# A minibinder at the sheet edge of a bacterial dehydratase

The starting design was a 63-residue minibinder that lay against a strand and a helix of its target, a putative bacterial pterin-4-alpha-carbinolamine dehydratase. All structures and effects described here came from prediction rather than measurement, and real binding may differ.

Target sequence: MSNLENARCEACHADAPQVSDEELKELMREIPDWTPVTNDNVMMLQREFKFKNFKQALAFTNRVGDLAEEEKHHPELVTEWGKVTVTWWTHAINGLHKNDFIMAAKTDSVVDA

Starting design: QGEITVEREGNRVTITASDEEYGPFLRIIANKAEKYPDVLENWEEYIELAIEIAEKRIKKIEQ

Structure prediction before any mutation:
């Protein structure tokens, strides 16, 4: 069980630095199923979650949505039949903050709970 | 202020929820072209549910 999933998100100021390359390596060890991706120079964390049908994919979308509201940190969610793609990043800094890793770990716990 | 758009193109309906701060944060895609039995039998119900989910998420994010 990851220490990240038990953490709480912190307020992130617009001038906060993005995680360093060393921090990225360390934090990724706790969320090995996630993939760092870069879109238009914004680094993000992405994972696809598979389900048996559309109804299950929709239900998962709502659970992650509820998690995002609880922590006041919001992902991009793309829901298709049998699949939800979750992408975390911090809009205020156009990149990755420790909060994104916390949310990724919590998202993993949603699917396994 | 949140927005929901519904785009229909052939066998595909895309429901997008957007927010001024977060931009497009939720996209739900229903595609009949893949012919999954539950989508084919419950198409309209799934479109309505997707819209309800998008509306819920916008209301929550604006709180």
């Amino acid at each position: 069980m990851s220490n990240l999933e038990n953490a709480r998100c912190e307020a992130c100021h617009a001038d906060a630095p993005q995680v360093s390359d060393e921090e990225l390596k360390e934090l990724m060890r706790e969320i090995p199923d996630w993939t760092p991706v870069t879109n238009d120079n914004v680094m993000m964390l992405q994972r696809e979650f598979k389900f048996k049908n559309f109804k299950q994919a929709l239900a998962f979308t709502n659970r992650v949505g509820d998690l995002a509201e609880e922590e006041k940190h919001h992902p991009e969610l793309v829901t298709e039949w049998g699949k939800v793609t979750v992408t975390w990043w911090t809009h205020a800094i156009n990149g990755l903050h420790k909060n994104d890793f916390i949310m990724a770990a919590k998202t993993d716990s949603v699917v396994d709970a | 202020q949140g927005e929901i758009t519904v785009e229909r193109e052939g066998n595909r309906v895309t429901i997008t929820a957007s927010d001024e701060e977060y931009g497009p944060f939720l996209r739900i895609i229903a595609n009949k072209a893949e012919k999954y039995p539950d989508v084919l039998e419950n198409w309209e119900e799934y479109i309505e549910l997707a819209i309800e989910i998008a509306e819920k998420r916008i209301k929550k994010i604006e709180q």

The binder's third strand paired with the target's Leu77 and Thr79 through backbone hydrogen bonds. Its first helix ran along the target helix from Phe54 to Glu69, while the target's loop residues Trp81 and His91 flanked the site. Each mutant was made from the incumbent, the best design up to that point.

## The His91 flank and the helix face

With Tyr22 changed to Leu, the binder's predicted engagement with the target faded sharply. The tyrosine, on the third strand, had rested against the target's His91 and made a backbone hydrogen bond to it. The mutant could not be placed reliably, leaving no new contacts to explain the loss.

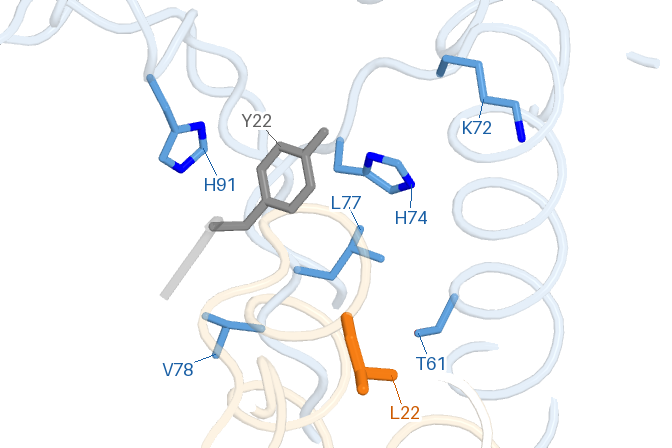
Tyr22 to Leu, overlaid on the earlier pose, with the old side chain gray, the new one orange and target residues, including His74 and His91, blue. Here and below, any dashes link polar atoms that lie close in one sampled model; a bond that most other predictions lack is treated as absent in the text.

According to the structural model, Leu49 to Pro decreased binding. The leucine had reached from the binder's helix to the target's Leu58, which proline only grazed, and the binder's Asp38 lost its hydrogen bond to the target backbone at Phe54. Proline lacks an amide hydrogen and may also have disturbed the helix.

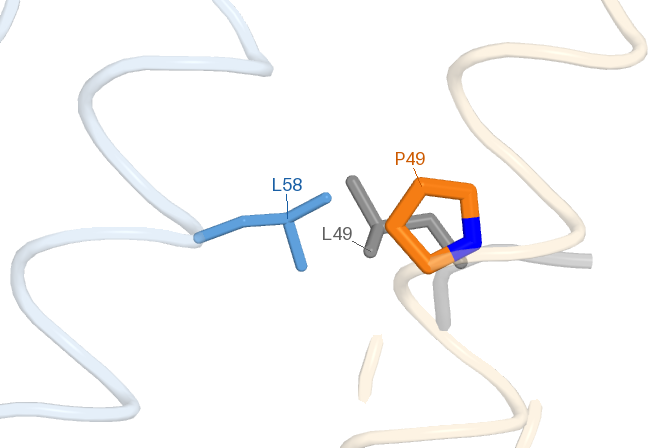
Leu49 to Pro, beside the target's Leu58.

Ile61 to Arg made the binder far worse at holding the target, according to the prediction. Near the end of the helix, the isoleucine had leaned on the target's His74. No dependable arrangement emerged for the mutant, perhaps because a long, charged side chain was hard to accommodate there.

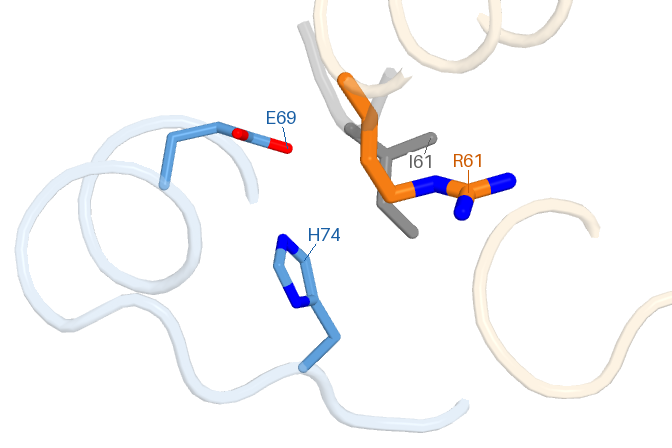
Ile61 to Arg, overlaid on the earlier pose, with the target's Glu69 and His74.

## The paired strand and its surroundings

After the swap of Ile29 to Val, engagement was expected to remain steady. The shorter side chain gave up contact with the target's Glu80, but the backbone bond to the target's Thr79 survived. Both residues are beta-branched and suit a strand, which probably preserved the pairing. The starting design remained the incumbent.

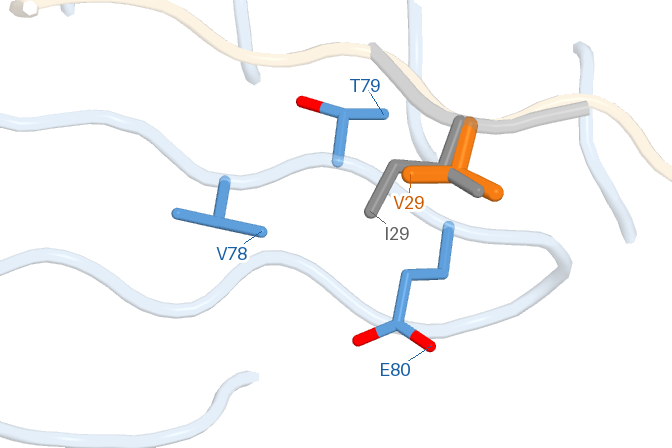
Ile29 to Val, opposite the target's Val78, Thr79 and Glu80.

Together, Asp38 to Tyr and Arg57 to Thr greatly decreased modelled binding. At one end of the binder's helix, Asp38 had hydrogen-bonded to the target's Trp81 and Phe54 backbone. Toward the other, Arg57 had bonded to the target's Gly65 backbone and formed a salt bridge with its Asp66. The mutant had no convincing placement, and neither swap could be blamed separately.

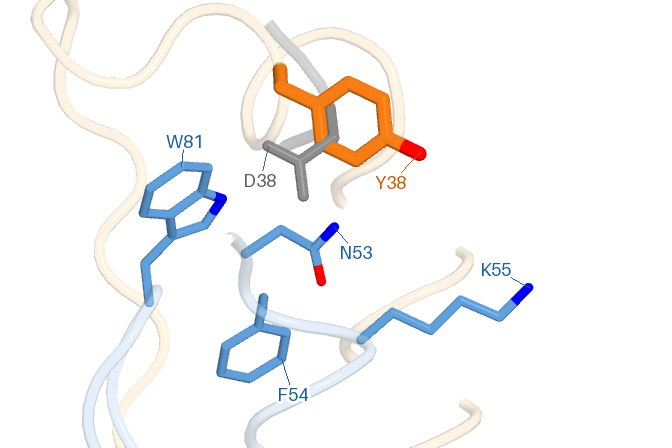
Asp38 to Tyr, near the target's Phe54, Lys55 and Trp81.

According to the prediction, Leu26 to Glu made the binder worse at holding the target. This strand leucine had nestled against the target's Leu77, whereas glutamate merely brushed that residue and nearby Thr61. The binder's Arg57 also lost its salt bridge. A carboxylate probably suited this nonpolar contact poorly, and a new hydrogen bond from the binder's Lys56 to the target's Asn62 did not compensate.

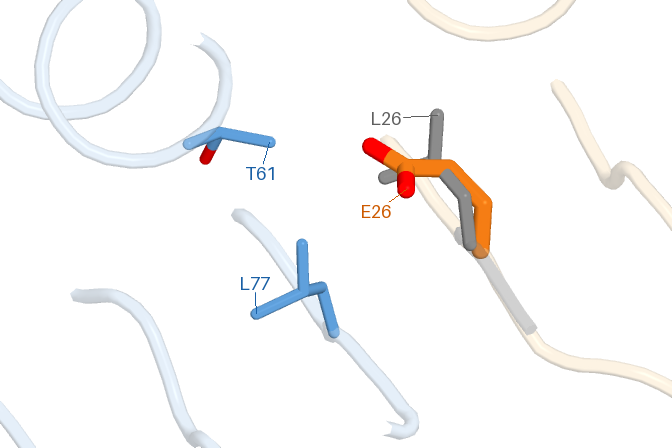
Leu26 to Glu, facing the target's Thr61 and Leu77.

With Ala30 changed to Val, predicted engagement intensified. Both side chains met the target's Phe54 from the third strand, but valine offered the ring more nonpolar surface, a plausible source of the gain. The binder's Tyr46 also reached the target's Leu58, although Tyr22 lost its hydrogen bond to the target's His91 and Val39 its contact with the target's Trp81. This mutant became the incumbent.

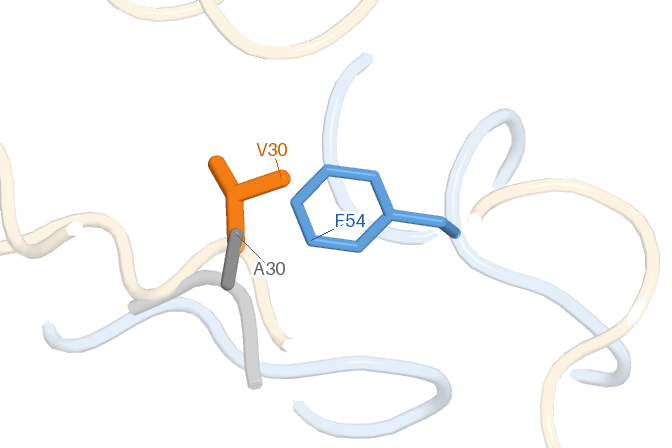
Ala30 to Val, beside the target's Phe54.

In the structural model, Ile28 to Tyr decreased binding severely. The isoleucine had sat within the paired strand, against the target's Leu58 and Thr79. A large phenolic ring may not have fitted there, though the mutant's position was too uncertain to confirm this.

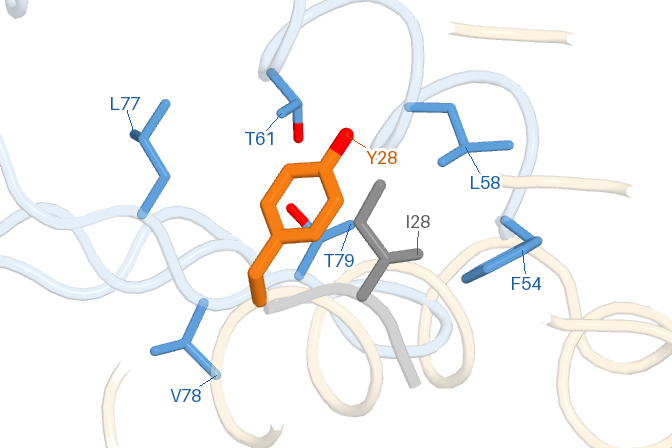
Ile28 to Tyr, overlaid on the earlier pose, among the target's Phe54, Leu58, Leu77 and Thr79.

Tyr22 to Asp was predicted to make the binder no better or worse at holding the target, and was not retained. Aspartate still touched the target's His91, although the binder's Ile61 lost its contacts with the target's Glu69 and His74. An aromatic ring thus seemed dispensable. The site may prefer a polar group, which leucine lacked, but the two swaps were made in different incumbents.

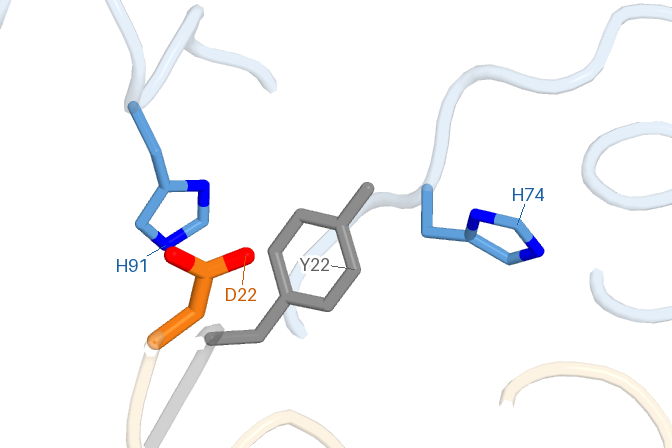
Tyr22 to Asp, with the target's His74 and His91.

## Along the facing helices

When Tyr46 was changed to Lys, computed engagement faded. From the binder's helix, tyrosine had covered the target's Phe54 and Leu58, while lysine kept only Phe54. The binder's Asp38 and Val39 also lost contacts with that phenylalanine, and Ile28 no longer packed against the target's Thr79. A slender, charged chain was probably a poor cover for this hydrophobic patch.

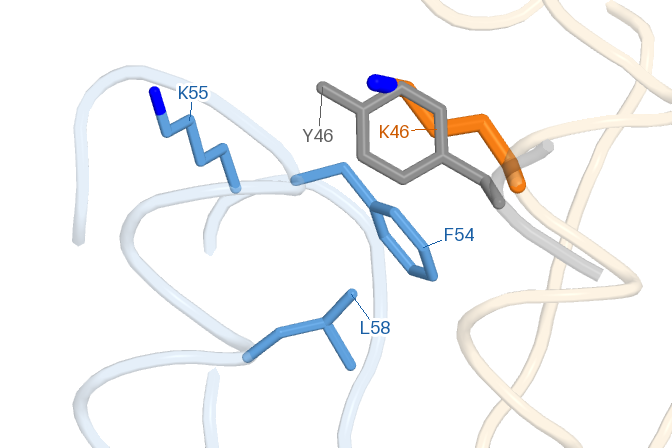
Tyr46 to Lys, near the target's Phe54, Lys55 and Leu58.

According to the model, Ala33 to Asp combined with Ile61 to Ala left binding essentially unaffected, so the incumbent stood. Binder position 33, in a loop, made no lasting target contact in either form. Alanine at 61 gave up the packing against the target's His74 and the backbone hydrogen bond to its Glu69. This suggested that the earlier loss at 61 came more from adding arginine than from removing isoleucine.

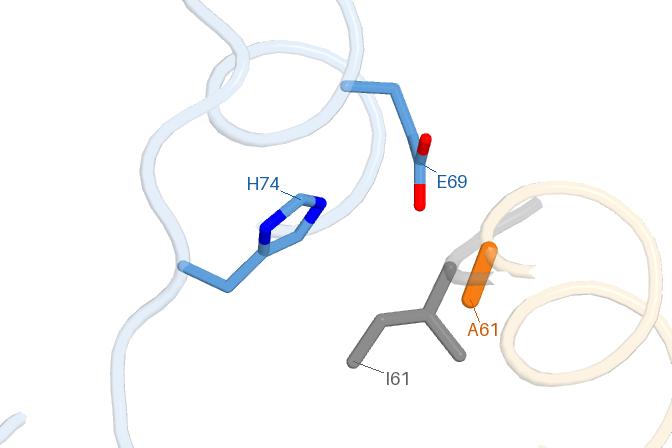
Ile61 to Ala, with the target's Glu69 and His74.

Arg57 to Lys made the binder worse at holding the target in the prediction. Lysine kept the salt bridge to the target's Asp66, but the hydrogen bond to the target backbone moved from Gly65 to Asn62, and the binder's Ile61 lost its bond to the target's Glu69. Positive charge alone seemed insufficient, perhaps because arginine's broad guanidinium group spans neighboring acceptors more easily.

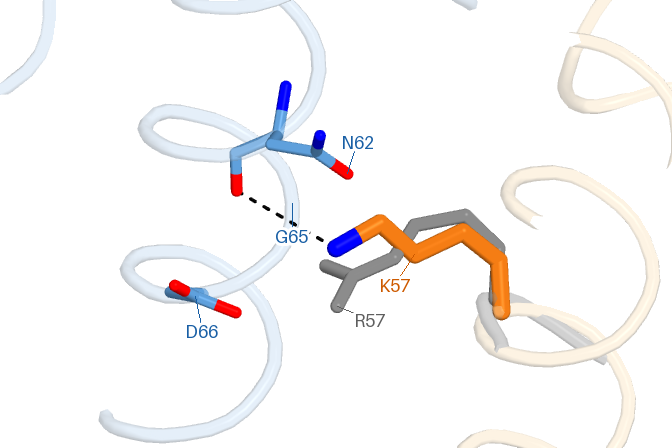
Arg57 to Lys, opposite the target's Asn62, Gly65 and Asp66.

## Around the target's Trp81, Phe54 and Leu58

With Tyr36 changed to Lys, expected engagement held steady. This loop position still lay against the target's Trp81, presumably through lysine's methylene groups. Elsewhere contacts were traded: the binder's Tyr22 and Val39 recovered those lost when Val30 arrived, while Tyr46 left the target's Leu58. The swap was not carried forward.

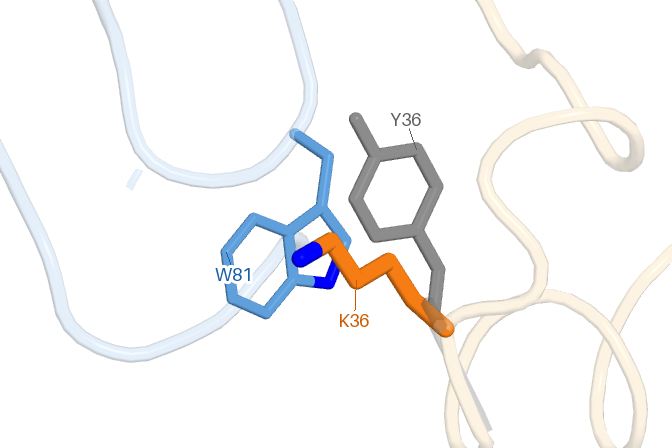
Tyr36 to Lys, beside the target's Trp81.

According to the structural model, Glu21 to Arg together with Val39 to Leu increased binding. In the binder's helix, valine had touched only the target's Phe54, whereas the longer leucine reached Trp81 as well. The loop glutamate had made no persistent contact, and arginine only skimmed the target's His91, though the neighboring Tyr22 gained contact with the target's His74. Fuller packing against the aromatic rings was a plausible cause, but neither swap was tested alone. Both passed into the new incumbent.

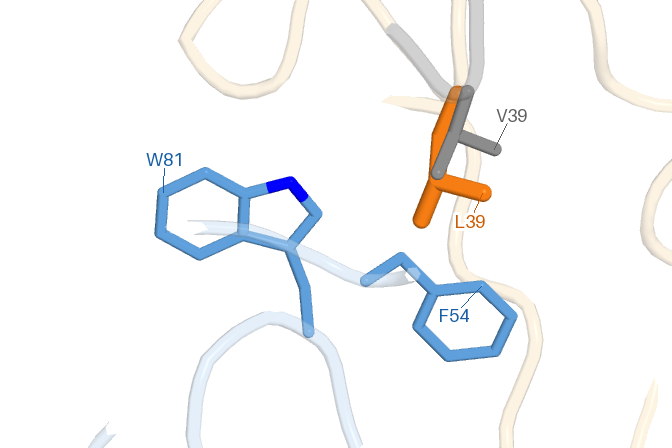
Val39 to Leu, with the target's Phe54 and Trp81.

Tyr46 to Glu was predicted to leave the binder worse at holding the target. Like lysine, glutamate kept the target's Phe54 but lost Leu58. The binder's Asp38 also lost its hydrogen bonds to the target's Phe54 and Trp81. Since either charge fared poorly, the likelier problem was removal of the broad ring from a nonpolar surface.

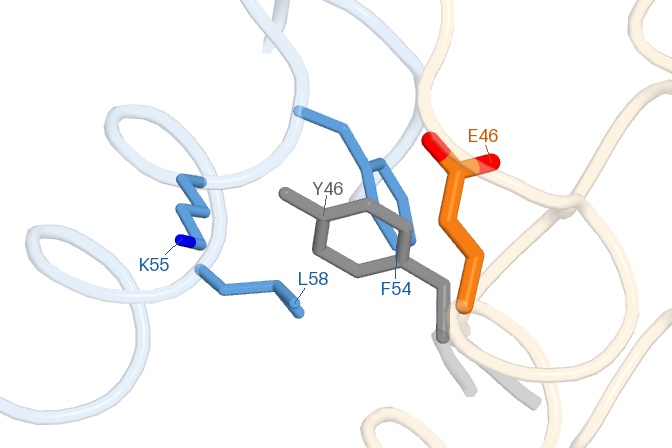
Tyr46 to Glu, near the target's Phe54, Lys55 and Leu58.

In the mutant combining Asn11 to Asp with Leu49 to Glu, modelled engagement faded. Binder loop position 11 had no stable target contact before or after. Glutamate at 49 still met the target's Leu58, and the binder's Lys56 gained a salt bridge to the target's Asp66. The cost of setting a charge against leucine probably outweighed that gain, although the loop swap could not be excluded.

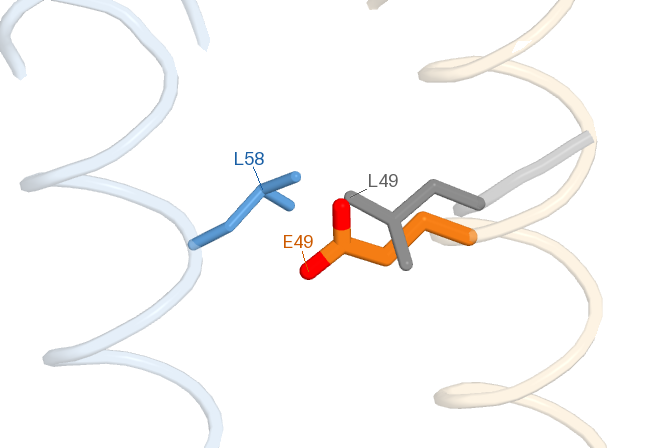
Leu49 to Glu, beside the target's Leu58.

## The interface as a whole

The best design carried Glu21 to Arg, Ala30 to Val and Val39 to Leu. Its predicted binding was far better than that of the start, and its interface was modelled with confidence.

Final design: QGEITVEREGNRVTITASDERYGPFLRIIVNKAEKYPDLLENWEEYIELAIEIAEKRIKKIEQ

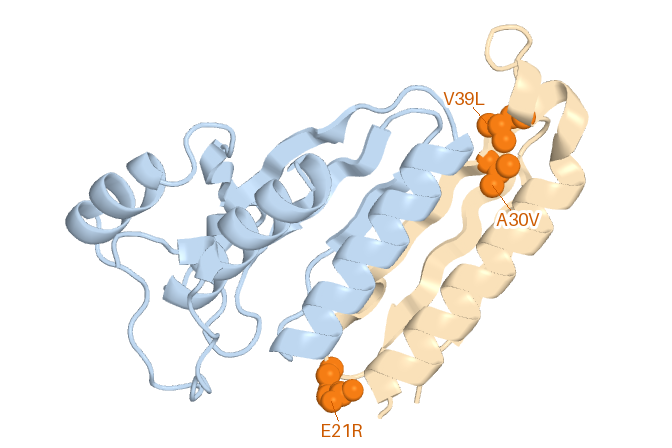
The final complex, with the target pale blue, the binder pale orange and the side chains that differ from the start as orange spheres.

The predictions favored a binder whose Phe25, Arg27 and Ile29 paired through their backbones with the target's Leu77 and Thr79. Beside that pairing, they favored nonpolar cover for the target's Phe54, Leu58, Leu77 and Trp81: Leu26, Ile28 and Val30 from the binder's strand, and Leu39, Tyr46 and Leu49 from its helix. Polar links lay toward either end of that helix, with Asp38 bonding to the target's Phe54 backbone and Trp81, and Arg57, in preference to lysine, meeting the target's Asp66.

Binder positions 22, 29, 36 and 61 tolerated aspartate, valine, lysine and alanine respectively, without predicted gain. The predictions disfavored leucine at 22, tyrosine at 28, proline at 49 and arginine at 61, along with charged replacements on the nonpolar face at 26, 46 and probably 49.